# A helical minibinder against a metal-sulfur cluster assembly factor

The starting design was a 92-residue minibinder that laid its first two helices against a metal-sulfur cluster assembly factor from a Latescibacteria bacterium.

Target: MGKDKRNLGDLRHRVLERLKGVQDPELKTDVVSLGLIRELSVDEGGRVHIVFRPTSPLCPLAFKIALDIREAAEEVEGVREVEVEAVDFLWANQLRAFLKGAREDGLT

Starting binder: HRRRRRRRRRRRFARILAAQLNLLIEAVRAGMPSSVIDEIMDQIAKFMREHGGDPEDREIVERTFERALGELRKKGNKEEVEVLERLRRQVR

Computed backbone of the complex, before any changes:
Amino acid sequence: MGKDKRNLGDLRHRVLERLKGVQDPELKTDVVSLGLIRELSVDEGGRVHIVFRPTSPLCPLAFKIALDIREAAEEVEGVREVEVEAVDFLWANQLRAFLKGAREDGLT
Amino acid sequence: HRRRRRRRRRRRFARILAAQLNLLIEAVRAGMPSSVIDEIMDQIAKFMREHGGDPEDREIVERTFERALGELRKKGNKEEVEVLERLRRQVR
Repeated sequence: MGKDKRNLGDLRHRVLERLKGVQDPELKTDVVSLGLIRELSVDEGGRVHIVFRPTSPLCPLAFKIALDIREAAEEVEGVREVEVEAVDFLWANQLRAFLKGAREDGLT
Repeated sequence: HRRRRRRRRRRRFARILAAQLNLLIEAVRAGMPSSVIDEIMDQIAKFMREHGGDPEDREIVERTFERALGELRKKGNKEEVEVLERLRRQVR
């Protein structure tokens, strides 16, 4: 009962802490400190939804960053599924297709 | 399991590179200014050069270019071919 709410807050916090290990490859600074993580939500089923904002609307590094974010979140105990999407990115549809294809190839 | 991790790493790198080249191609098709195209190319080139110390990564970079160029040439996309060939020279 009350443990479920505390456990979700703990899971969200642990995911956020893990994301501090993800660096922007060009800036060499983690994505959390850069303010790139715009939304992080978790549910009781261990589903995690992450929204990030690439450093520019055309940033080609967004594909690597999105994969790094998903992989980092998936390593957290209690996480069963991670969805990552980008905001303010002109190629958001291409990113979604890329992430779907990477999952189908067993990359995360 | 170590062989599986290496194979996964290589597939991951190849997919990222392909997506980056497709982004560049899409920017060219969209008619974006040459300054924007150059910025995208510079970012991709820097990323590829950071992996230039690993022979496997260099091979993956080359195969990614060859695959993309092969498809573009079949479709007669001369401007896009020129941009990718220019990027390839920047990386070498």

Arginines early in binder helix 1 faced the target's acidic D68, E71 and D105. Further along, binder I16, A19 and L23 met a hydrophobic surface that included target F63, L67, W91 and F98. The following loop and helix 2 covered target L58, P60 and L61.

All structures and binding effects here are computational estimates that experiments would have to confirm. Mutations always refer to the binder, and each mutant was built from, and compared with, the best design so far.

## Helix 1 and the flanking helix 2

With R12Y/F47Y, predicted affinity decreased sharply. Binder R12 had formed salt bridges with target D68 and E71, whereas tyrosine kept only the contact with L67. Binder Y47 touched target L61 and K64 just as phenylalanine had, so the lost charge pairing was the likelier cause.

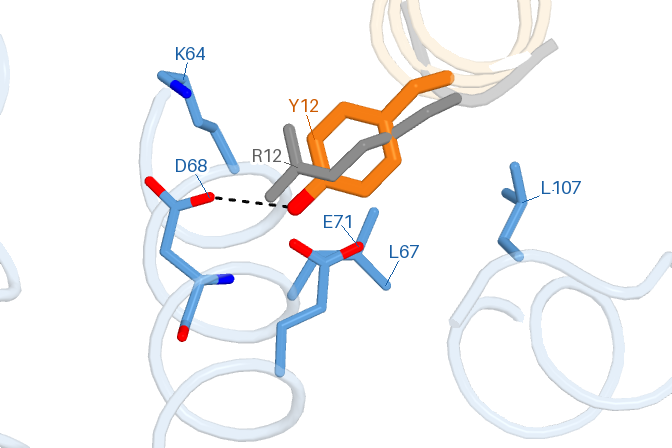
R12Y near target K64, L67, D68 and E71, with the old side chain gray, the new one orange and target residues blue. These views use one predicted model apiece and draw its polar contacts as dashes; the discussion ignores those that don't recur across predictions.

R15M/I16T/L23V/M32I was predicted to bind far worse, and the model could not place it reliably. Methionine could not replace binder R15's salt bridge to target D105, and threonine offered less hydrophobic surface to target L67. Either may have mattered.

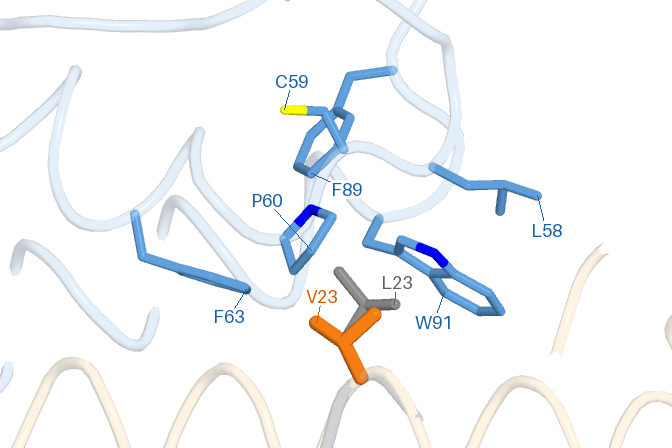
L23V laid onto the earlier design's pose, near target P60, F63 and W91.

Computed binding went down steeply for E26P/I44F, again without a dependable binding mode. Binder E26 had only grazed the target, but proline lacks the backbone NH that a helix needs. Phenylalanine may also have crowded target P60, where binder I44 had rested.

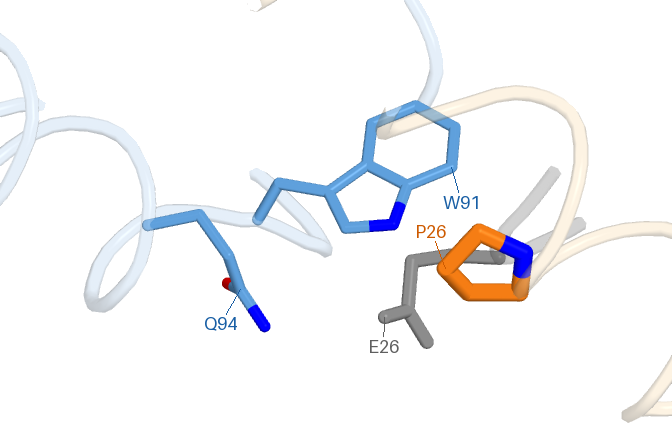
E26P beside target W91 and Q94.

## The hydrophobic surface and its borders

The modelled interface improved with L23V/A30Q. Valine gave up leucine's contact with target P60 but kept F63 and W91, while glutamine brushed W91. Binder I16 also gained target F98, and binder M32 gained target L90. The smaller residue at 23 may have let the helix settle differently, though neither mutation was tested alone. Both were carried forward.

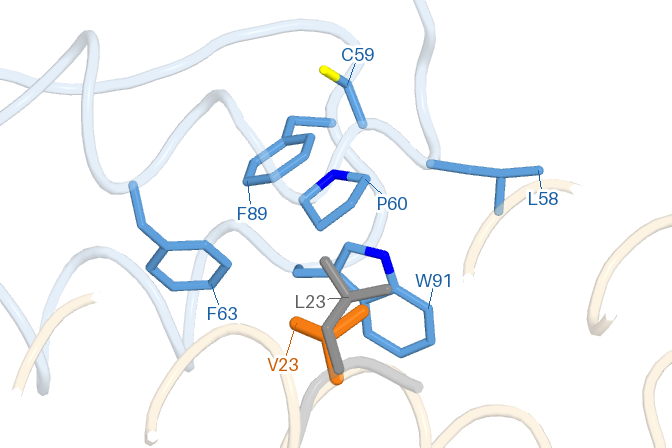
L23V among target L58, P60, F63 and W91.

R15K/A19L was much less likely to bind, by the model. Lysine retained the salt bridge to target D105 but lost arginine's hydrogen bond to the F98 backbone and its contacts with G101 and A102. Leucine met the same target rings as alanine, F63 and F98, with more bulk to accommodate. Preserving the charge was not enough in this pair.

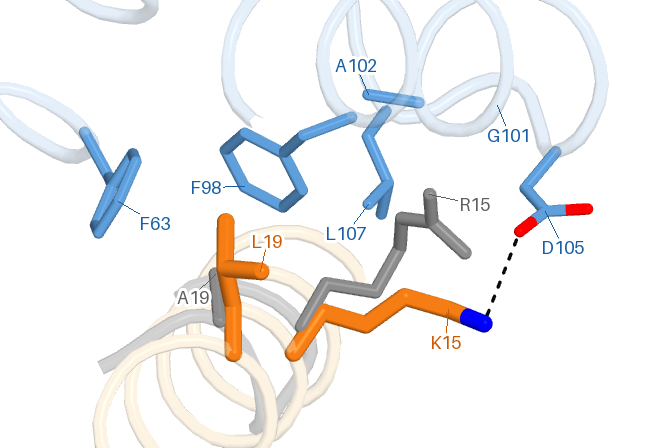
R15K and A19L with target F63, F98, G101, A102 and D105.

Predicted affinity increased with M32I/V36D/K78P/E79A. Binder I32 touched target L58 and W91, where methionine had touched L90 and W91, and binder D36 stayed against L58. In helix 2, I40 gained target L58 and P60, and Q43 formed a hydrogen bond to the target's E26. Binder positions 78 and 79 had no lasting target contact. Closer seating of helix 2 was a plausible explanation, and all four mutations were carried forward.

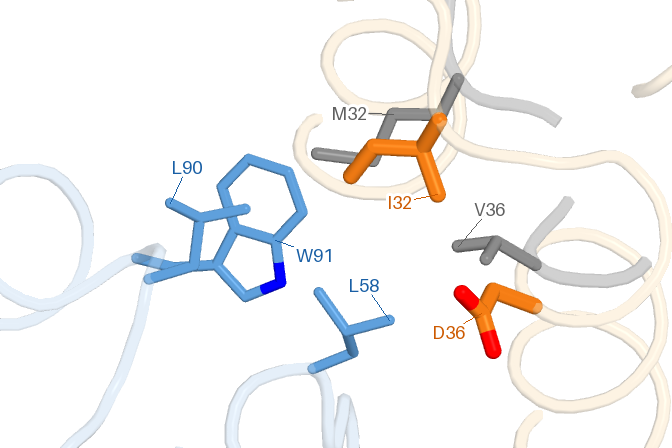
M32I and V36D near target L58, L90 and W91.

## The charged patch and the middle of helix 1

R11P/R15Q/F47W/E50N made the modelled interface deteriorate severely. Proline removed binder R11's hydrogen bond to the target D105 backbone and its contact with L107. Binder Q15 hydrogen-bonded to D105 but could not form a salt bridge. Binder W47 kept its partners, and position 50 had been peripheral, which pointed toward the lost arginines.

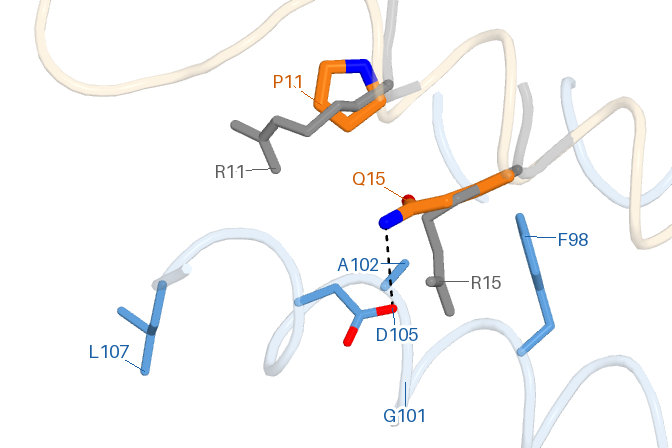
R15Q and R11P facing target A102, D105 and L107.

For R8T/V23Y/Q30F/I44R, computed binding fell a long way, and the binder's placement was uncertain. Tyrosine may have been too large for valine's space against target F63 and W91. Arginine also put a charge where binder I44 had met the nonpolar target P60.

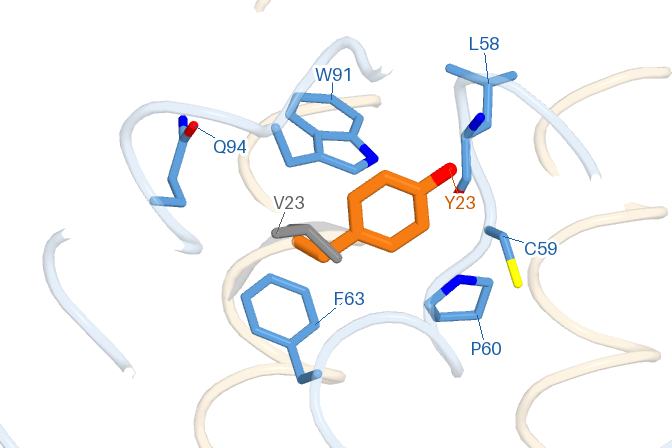
V23Y overlaid on the earlier design's pose, with target F63, W91 and Q94.

R12L/Q20Y/V23P/Q43N was predicted to bind much worse and gave no trustworthy complex. It replaced binder R12, with its salt bridges, and both glutamines that had hydrogen-bonded to the target, at the P60 backbone and at E26. It also put proline inside helix 1, so no single cause could be identified.

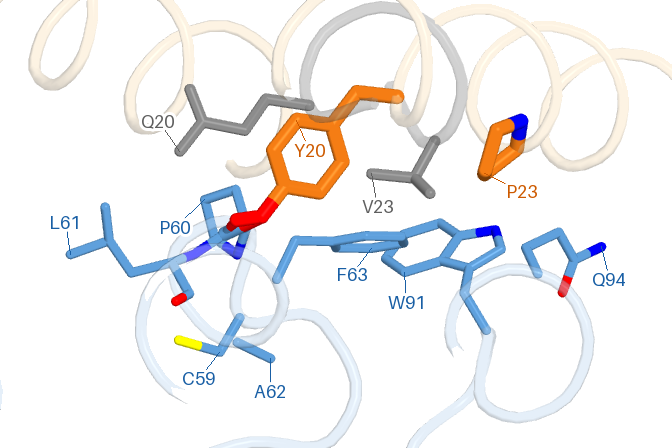
Q20Y and V23P near target P60, L61, F63 and W91.

R8H/Q30L left predicted affinity about the same and was not kept. Histidine still touched target L107 but lost the hydrogen bond to its backbone and the salt bridge to E71. Leucine met target W91, as glutamine had. Binder R8's polar contacts thus appeared dispensable, perhaps because binder R12 remained beside E71.

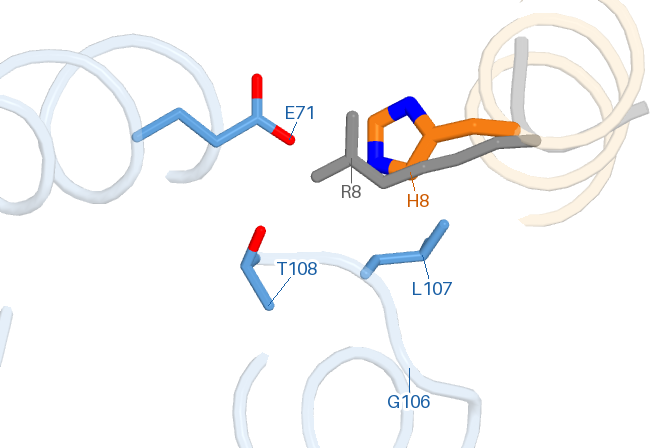
R8H beside target E71 and L107.

With R12Y/A19L/V23M/D36S, the design became far less likely to bind, by the model. Binder Y12 again lacked the salt bridges to target D68 and E71. The larger L19 and M23 still met target F63, but M23 did not touch Q94, and S36 let go of target L58. New contacts from binder R15 to target F98 apparently did not compensate.

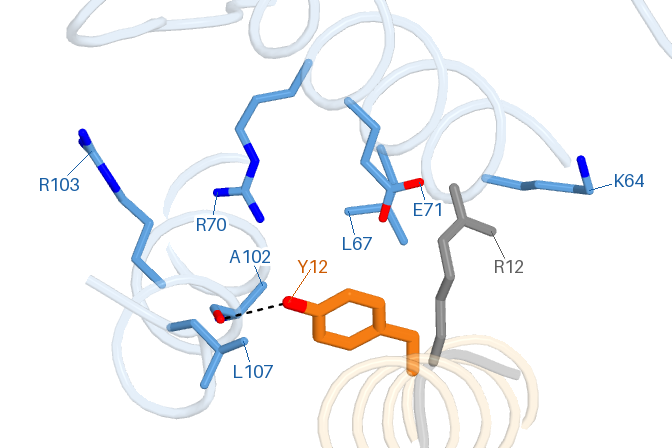
R12Y with target K64, L67 and E71.

R15E/F47R caused a large decrease in predicted affinity. Glutamate turned the salt bridge with target D105 into a meeting of negative charges, while binder R47 brought a positive charge close to target K64. Binder R11 also lost its hold on target D105 and L107. Repulsion at either mutated site could have contributed.

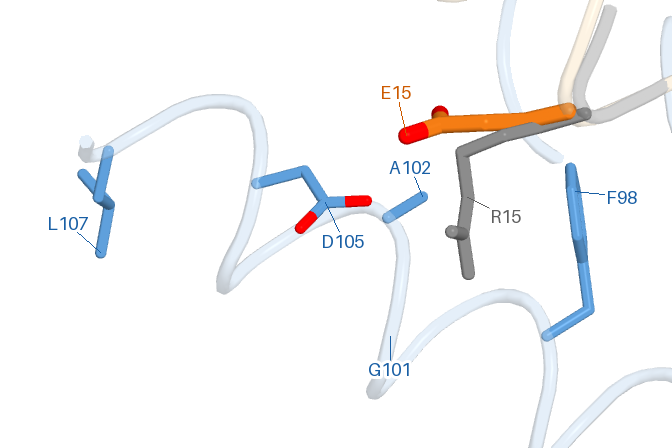
R15E facing target F98, A102, D105 and L107.

The modelled interface deteriorated greatly with R12E/A19P/Q20M/E26R, and the binder shifted on the target. Binder E12 lay near the like-charged target E71, P19 probably strained the helix, and M20 lost the hydrogen bond to the target P60 backbone. Binder R26 found a salt bridge to target E104, showing that new contacts can accompany a poorer prediction.

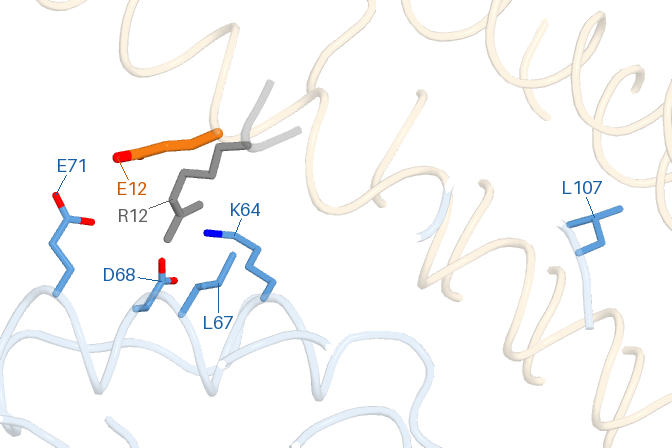
R12E near target K64, D68 and E71.

## Around target W91 and P60

Computed binding was essentially unchanged by E26M/I32V, which was not retained. Binder M26 kept target W91 and added Q94. The shorter V32 lost W91 and only skimmed L58, and binder Q20 lost its hydrogen bond to target P60. Either gains and losses balanced, or these contacts mattered little.

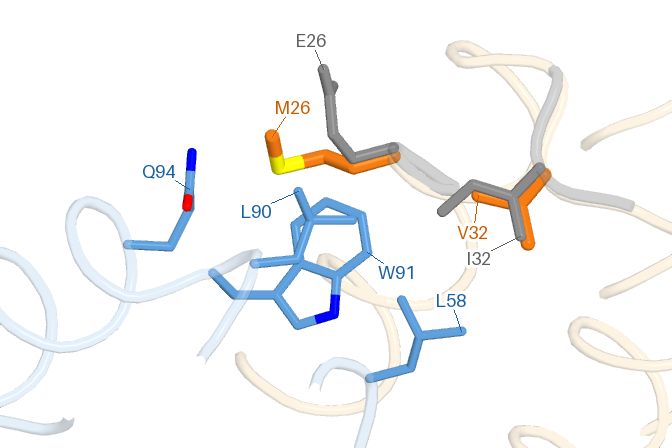
E26M and I32V around target L58, W91 and Q94.

R15Y/Q20A/V23I/A27D was predicted to bind worse. Tyrosine lost the salt bridge to target D105 but hydrogen-bonded to the F98 and A102 backbones, which may have softened the loss relative to other mutants at position 15. Alanine gave up the hydrogen bond to target P60. Binder I23 kept valine's partners, and D27 added a hydrogen bond to target W91.

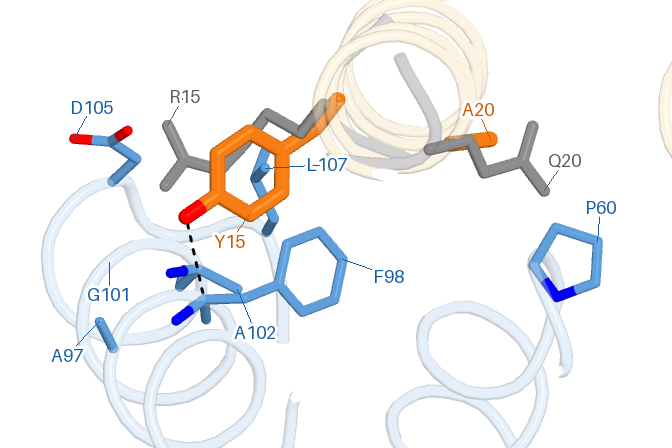
R15Y and Q20A with target P60, F98, A102 and D105.

Q30L/I40M made no appreciable difference to predicted affinity and was not adopted. Binder L30 stayed against target W91, and M40 reached W91 while keeping L58 and P60. Extra hydrophobic contact here brought no evident benefit.

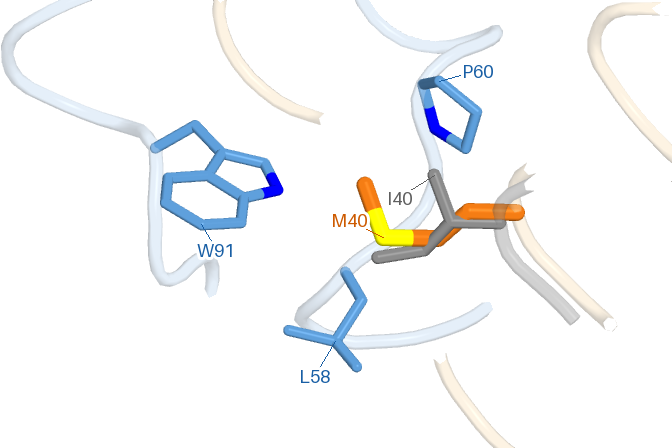
I40M among target L58, P60 and W91.

## What the target wants from a binder

The best design overall carried L23V/A30Q/M32I/V36D/K78P/E79A. It was predicted to bind far better than the start, with a confidently modelled interface.

Final binder: HRRRRRRRRRRRFARILAAQLNVLIEAVRQGIPSSDIDEIMDQIAKFMREHGGDPEDREIVERTFERALGELRKKGNPAEVEVLERLRRQVR

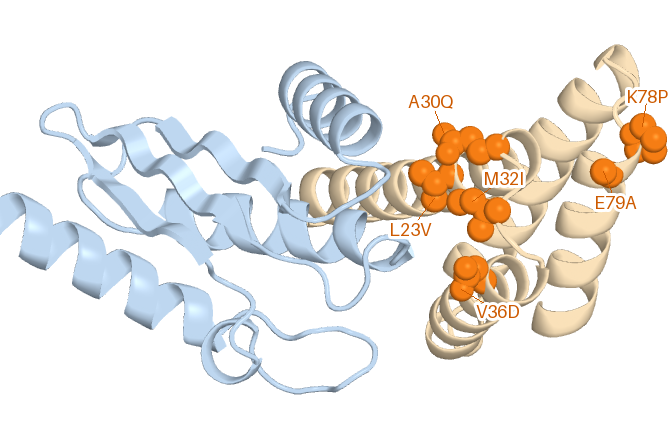
The final complex, with the target pale blue, the binder pale orange and side chains that differ from the start as orange spheres.

The predictions favored arginine at binder position 12, facing target D68 and E71, and at 15, facing D105. Every mutant replacing either fared worse, though always with other changes present. Binder R11 supported this patch, while position 8 tolerated histidine.

Against target F63, L67, W91 and F98, the preferred binder residues were nonpolar and modest in size: I16, A19 and V23. Binder I32, I40, I44 and F47 covered the target stretch from L58 to L61, with Q20 and Q43 supplying hydrogen bonds. Binder positions 26, 30, 32 and 40 allowed some variation without further predicted gain.

The predictions argued against proline within helix 1, extra bulk at binder positions 19, 23 and 44, acidic residues at 12 or 15, and a positive charge at 47 beside target K64.